# Substitutions in a nanobody directed at methylated-DNA--[protein]-cysteine S-methyltransferase

The target is methylated-DNA--[protein]-cysteine S-methyltransferase.

Target sequence: MPVAIFQKAVWEATKQVPRGKVTTYAAIAKFIGRPRAARAVGNALNKNPYSPKVPCHRVVKSNGSLGGFAGGARKKKQFLEREGVKIRNNKVIDFGEKILNII

Starting nanobody: DVQLVESGGGLVQPGGSLRLSCAASGFTFDDYIMGWFRQAPGKEREFIGSISSLGGRPFYAVSEKGRFTISRDNSKNTLYLQMNSLRPEDTAVYYCAAHDLSSDIWDFEYWGQGTLVTVSS

Backbone model:
């Protein structure tokens, strides 16, 4: 089945995020040249037919809160914590150290 | 067999520049996301940045503050790291790594042996 160019761009960018790090929906949107499309990025990740091949759990909100996940918030927390990204009160601990940037 | 071989490390003075290369063989280079990591003495391995199989703009760790540039040349199966404005805290072994786009593994699975960069006066 053909995958929309936008969805493919979102998934390829997400695969660049290594274990132990996170990025944000807004940063992915900016990275793929669609800076106003953060909500659409979230929709593409939540509708990912290729899970678990795309590490959607590594994409969080700009304020450090987890956001949604197709397998539920509990599973997202578990995947992040297994990768060394600690979560408290639905937020990434040491967010400034765990977040990636686009330059 | 998959092989990644870093080169270009050495001793450099603070403020200097250095370009690292990673020669890849044993796999279809164009199908891999490539990354640079480093490990300073007594510290955990640190992500520097990664670049898509298609090229384009890399992701970087926030700590790099724009001093490093990642590029790749798929015609030469080579990944590069240009390092500018080097500081003593950049002293580390630098590693090239590869992540297969088709893999169900959510991590870099192939690694080079590393090249030592020493920044010292």
């Amino acid at each position: 089945m053909p995958v929309a160019i936008f969805q493919k761009a979102v998934w390829e960018a997400t695969k660049q995020v290594p274990r132990g790090k996170v990025t944000t929906y807004a940063a992915i949107a900016k990275f793929i040249g669609r800076p106003r499309a953060a909500r659409a990025v979230g929709n593409a990740l939540n509708k990912n037919p290729y899970s678990p091949k795309v590490p959607c759990h590594r994409v969080v909100k700009s304020n450090g809160s987890l956001g949604g996940f197709a397998g539920g918030a509990r599973k997202k927390k578990q995947f992040l914590e297994r990768e060394g990204v600690k979560i408290r009160n639905n937020k990434v601990i040491d967010f400034g150290e765990k977040i990636l940037n686009i330059i | 067999d998959v092989q990644l071989v870093e080169s270009g490390g050495g001793l450099v003075q603070p403020g200097g520049s250095l370009r690292l290369s990673c020669a890849a063989s044993g796999f279809t280079f164009d199908d891999y996301i490539m990354g640079w990591f480093r490990q300073a003495p007594g510290k955990e391995r640190e992500f520097i940045g990664s670049i898509s199989s298609l090229g384009g703009r890399p992701f970087y760790a926030v700590s790099e503050k724009g001093r490093f540039t990642i590029s790749r040349d798929n015609s030469k199966n080579t990944l590069y790291l240009q390092m500018n404005s080097l500081r003593p805290e950049d002293t580390a072994v630098y590693y090239c790594a590869a992540h297969d786009l088709s893999s169900d593994i959510w991590d870099f699975e192939y690694w080079g042996q590393g090249t030592l960069v020493t920044v010292s006066s």

Every structure and binding outcome described here is predicted by computation rather than measured.

## Trial 1: Phe59Arg

The binder bearing Phe59Arg is predicted to engage the target far less tightly than the parent, the best design so far. In CDR2, Phe59 lies against target Gln16, Val17, Phe31 and Ile102. Arginine probably fares poorly because it brings a charge into this largely nonpolar patch.

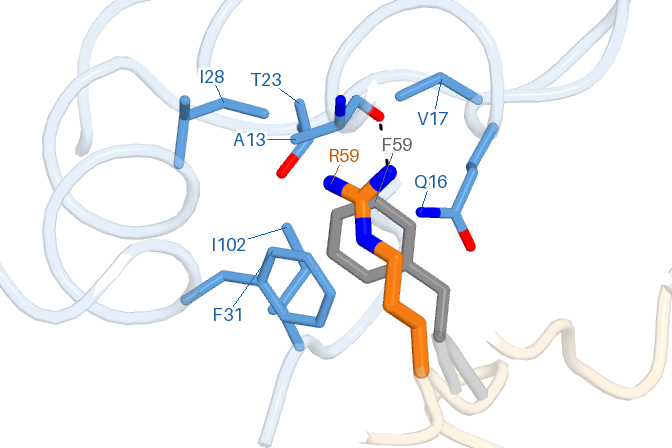
Phe59Arg, with the old side chain gray, the new one orange, and target residues including Val17, Phe31 and Ile102 blue. The close-ups each come from a single predicted structure, whose polar contacts are dashed; the text follows the consensus of the predictions, so the two can differ.

## Trial 2: Ile51Tyr/Trp106Val

This pair is predicted to be detrimental to binding. Ile51 only grazes target Gln16, whereas Trp106 in CDR3 spreads across target Pro52, Lys53, Pro55, His57 and Phe79. Valine could cover less of that surface, but the variant cannot be placed reliably, and either substitution may be responsible.

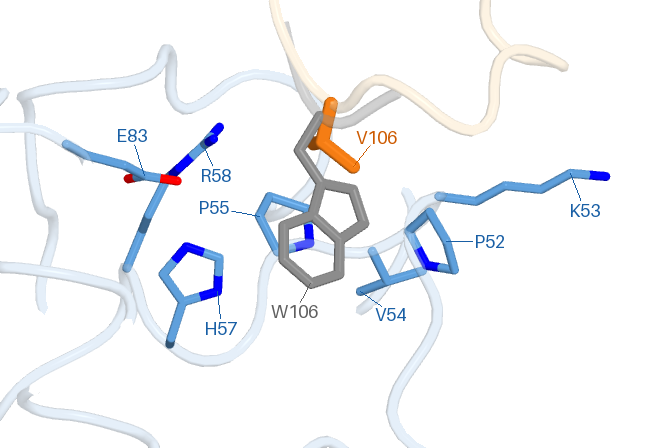
Trp106Val beside target Pro52, Lys53, Pro55 and His57.

## Trial 3: Ser102Lys/Phe108Leu

The modelled interaction suffers greatly. These CDR3 residues lightly touch target Lys53 and Pro18, respectively, so lost contacts explain little. The new lysine might be repelled by target Lys15 and Lys53.

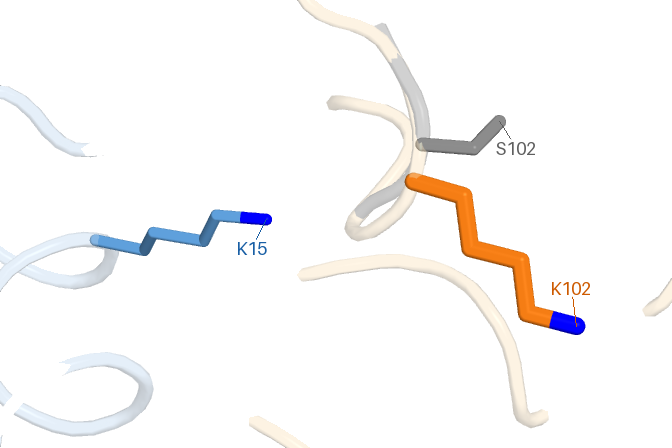
Ser102Lys near target Lys15, overlaid on the parent's pose.

## Trial 4: His99Trp/Asp107Gln

This variant is expected to show far weaker binding than the parent. In CDR3, His99 skims target Lys15 and Asp107 rests against target Arg19. Tryptophan may crowd the first site, while glutamine removes a complementary charge from the second.

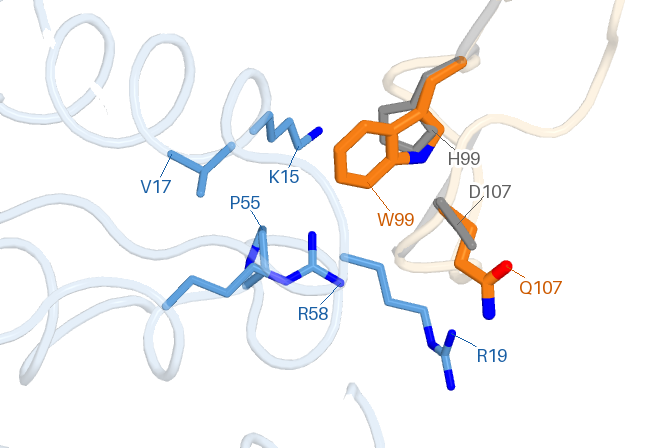
His99Trp/Asp107Gln near target Lys15, Arg19 and Arg58, overlaid on the parent's pose.

## Trial 5: Asp104Asn

The Asp104Asn binder is predicted to hold the target about as tightly as the parent, which is retained. Contact between this CDR3 position and target Lys53 loosens, and the pose shifts. Binder Asp31 gains a salt bridge to target Lys8, while binder Phe47 and Phe59 lose some packing, so gains and losses may cancel.

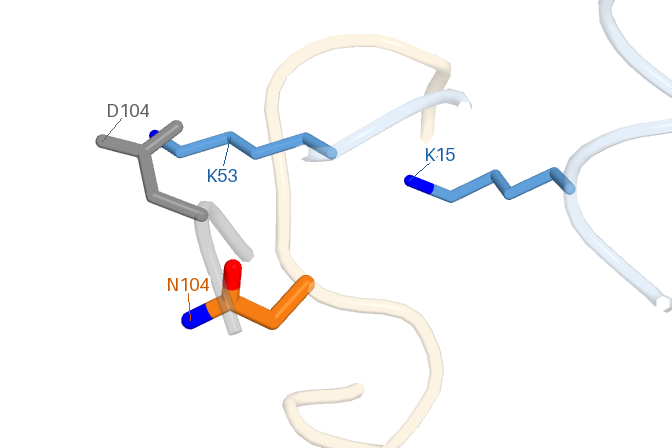
Asp104Asn beside target Lys15 and Lys53.

## Trial 6: Asp107Gly

Applied alone, Asp107Gly is predicted to be highly detrimental. Glycine removes the acidic side chain that meets target Arg19 and may also loosen CDR3. Losing this aspartate could likewise have contributed to the result of trial 4.

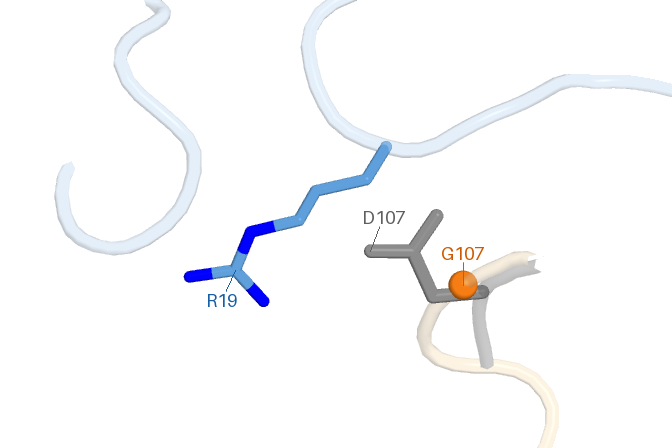
Asp107Gly beside target Arg19.

## Trial 7: Asp104Thr/Trp106Pro

The computed interaction is essentially unaffected, and the parent stays. Thr104 only brushes target Lys53. Pro106 gives up target His57, Phe79 and a hydrogen bond to Pro52, yet still fits against Pro52, Lys53 and Pro55 and keeps the backbone hydrogen bond to target Arg58. In this pairing, a small nonpolar ring apparently suffices.

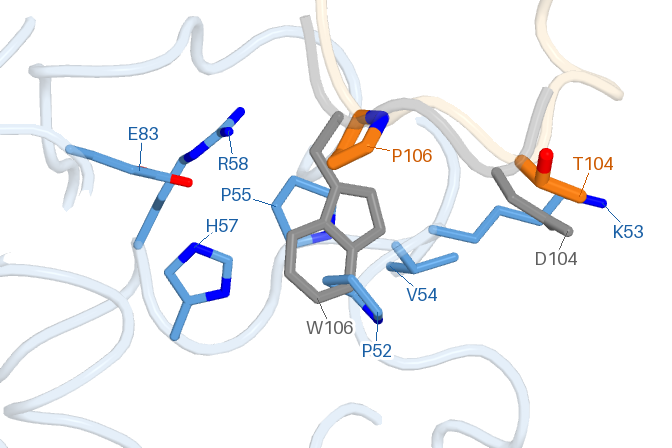
Asp104Thr/Trp106Pro beside target Pro52, Lys53, Pro55 and Arg58.

## Trial 8: Trp106Pro/Phe108Trp

Much weaker binding than the parent's is expected. Because Pro106 is tolerated alongside Thr104, suspicion falls on Trp108, which may be too bulky near target Pro18. Neither substitution is tested alone, however.

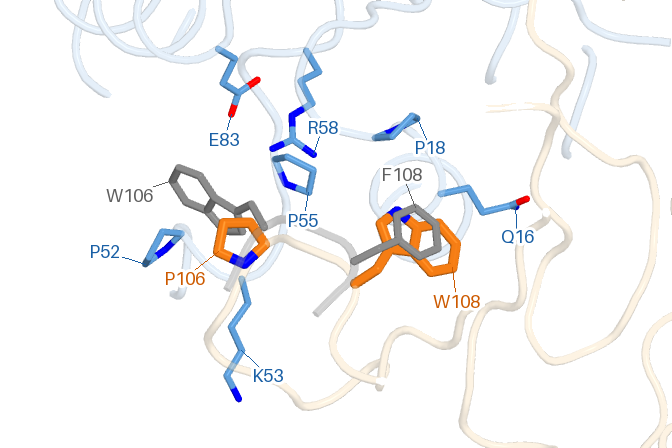
Trp106Pro/Phe108Trp with target Pro18, Pro55 and Arg58.

## Trial 9: Leu101Trp/Asp107Trp

With these two tryptophans, the binder is predicted to engage the target far less tightly. In the parent, the Leu101 backbone hydrogen-bonds to target Lys15. Added bulk may displace this part of CDR3, and the negative charge beside target Arg19 is again lost.

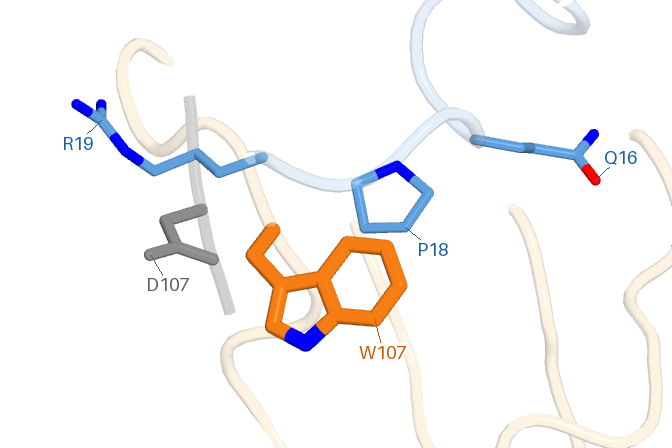
Asp107Trp beside target Gln16, Pro18 and Arg19.

## Trial 10: His99Asn

His99Asn is predicted to harm binding. The histidine's marginal contact with target Lys15 does not explain the loss; its ring may help shape CDR3. The starting design remains the parent.

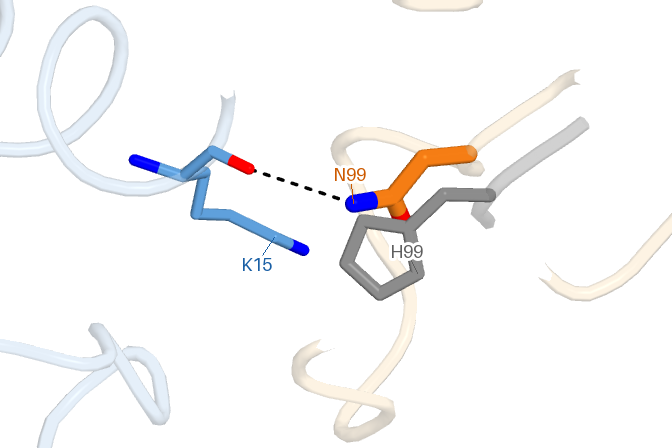
His99Asn beside target Lys15.

## Trial 11: Pro58Ala/Asp104Gln

The modelled interaction benefits greatly, and this variant becomes the parent. In CDR2, Pro58 hardly reaches target Phe31, whereas Ala58 forms a backbone-to-backbone hydrogen bond with target Ile103. Replacing proline frees an amide NH and relaxes the backbone, which may allow this pairing.

Gln104 has less contact with target Lys53 than aspartate does, while binder Ile33 and Ser53 gain contacts with target Glu12. The neutral results of trials 5 and 7 hint that Ala58 matters more, but its effect is not isolated.

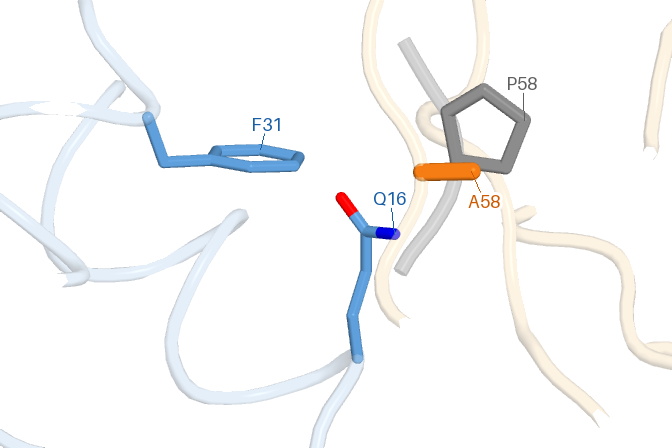
Pro58Ala beside target Gln16 and Phe31.

## Trial 12: Phe59Tyr

The Phe59Tyr variant is predicted to show stronger binding than the parent, and replaces it. The ring keeps its contacts with target Gln16, Phe31, Leu100 and Ile102, while the new hydroxyl hydrogen-bonds to target Thr23 and the backbone of target Ala13. Unlike arginine, tyrosine seems to satisfy the polar groups here while preserving aromatic packing.

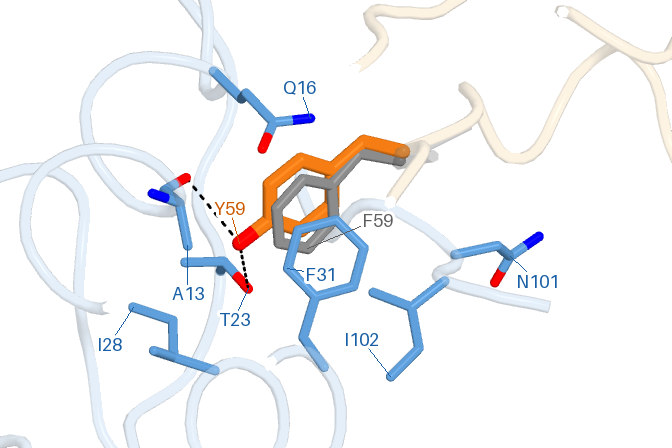
Phe59Tyr among target Ala13, Thr23, Phe31 and Ile102.

## Trial 13: Trp106Met/Asp107Tyr

The binder bearing this pair is predicted to engage the target far less tightly. In the current parent, Asp107 forms salt bridges with target Arg19 and Arg58, which tyrosine cannot reproduce. Flexible methionine may also fit around target Pro55 less well than a ring does.

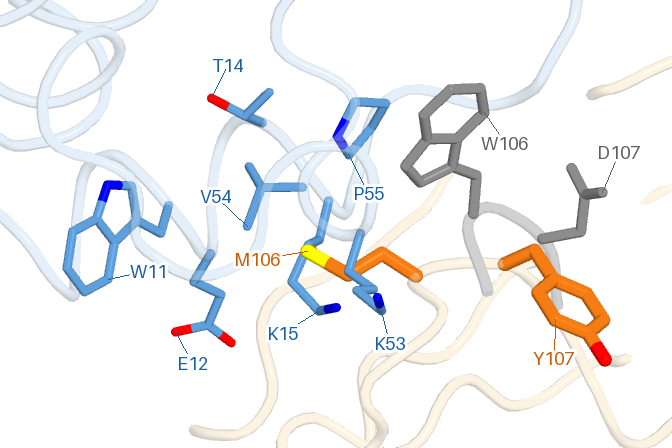
Trp106Met/Asp107Tyr with target Lys15, Lys53 and Pro55, overlaid on the parent's pose.

## Trial 14: Ser50Glu/Ser53Thr

These CDR2 substitutions are predicted to be strongly detrimental. Ser50 hydrogen-bonds to the backbone of target Gln16, and Ser53 to target Glu12. Glutamate is probably too long for the first site, and threonine's methyl group could disturb the second.

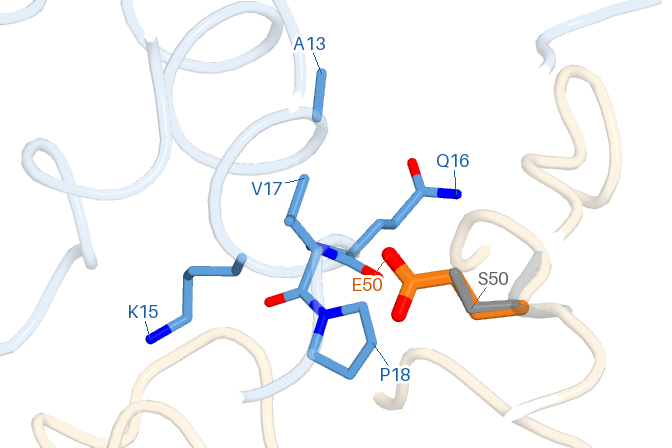
Ser50Glu near target Gln16, Val17 and Pro18, overlaid on the parent's pose.

## Trial 15: Trp106Arg/Asp107Ser

The computed interaction suffers severely, so the parent is kept. Serine cannot form salt bridges with target Arg19 and Arg58, and Arg106 replaces a packing ring with a positive charge near these basic residues. Both changes plausibly contribute.

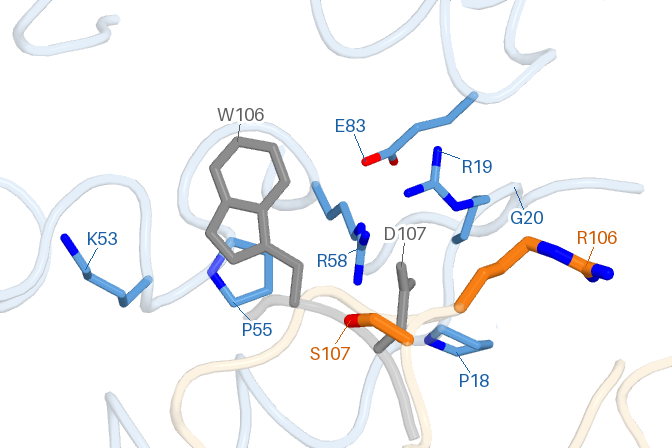
Trp106Arg/Asp107Ser near target Arg19, Pro55 and Arg58, overlaid on the parent's pose.

## Trial 16: Ser103Gly/Ile105Ser

This variant is expected to show stronger binding than the parent and is carried forward. Both original CDR3 residues merely graze target Lys15 and Lys53. Ser105 does the same, but Gly103 makes a backbone-to-backbone hydrogen bond with target Lys53, perhaps through glycine's greater conformational freedom.

Nearby, binder Asp100 and Gln104 gain hydrogen bonds to target Lys15 and Ser51, respectively, while binder Leu101 and Trp106 each lose one. The loop appears to resettle, and neither substitution can be credited alone.

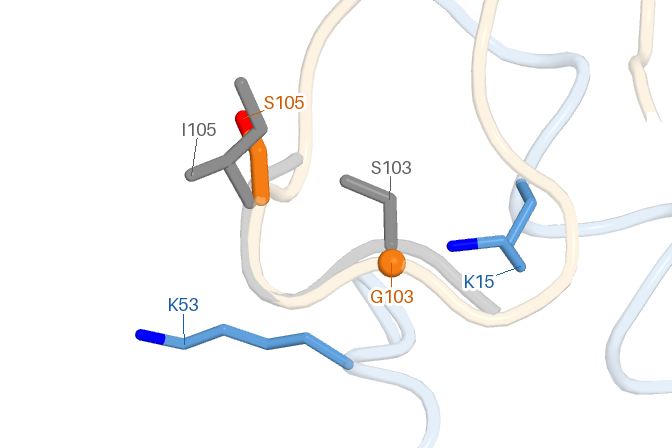
Ser103Gly/Ile105Ser beside target Lys15 and Lys53.

## Pro58Ala/Phe59Tyr/Ser103Gly/Asp104Gln/Ile105Ser

The best design combines these five substitutions and is predicted to bind far better than the starting nanobody.

Final sequence: DVQLVESGGGLVQPGGSLRLSCAASGFTFDDYIMGWFRQAPGKEREFIGSISSLGGRAYYAVSEKGRFTISRDNSKNTLYLQMNSLRPEDTAVYYCAAHDLSGQSWDFEYWGQGTLVTVSS

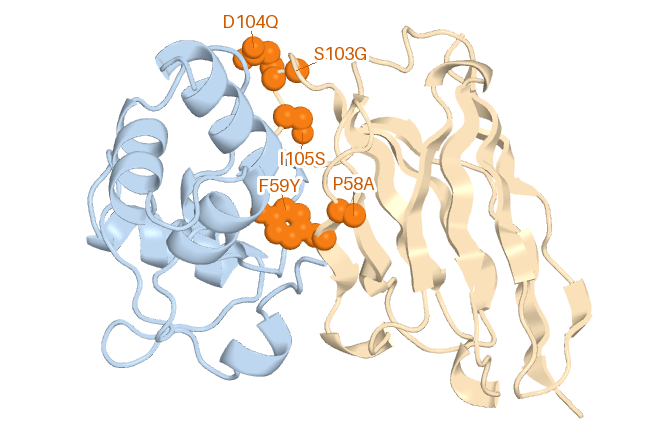
The final complex, with the target pale blue, the binder pale orange and the substituted side chains as orange spheres.

The predictions favor an interface carried by CDR2 and CDR3, supported by binder Ile33 and framework Phe47 and Tyr60. In CDR2, they favor tyrosine at 59 for both packing and hydrogen bonding, small serines at 50 and 53, and alanine at 58, tested together with Gln104.

In CDR3, they favor aspartate at 107 facing target Arg19 and Arg58, histidine at 99, and the small Gly103/Ser105 pair. Position 106 suits a ring against target Pro55: tryptophan, or proline when accompanied by Thr104.

The clearest changes to avoid are arginine at binder position 59 and removal of Asp107, which lowers predicted binding greatly in every variant tried. Paired substitutions also caution against replacing Phe108 or adding positive charge to CDR3, which faces a basic surface.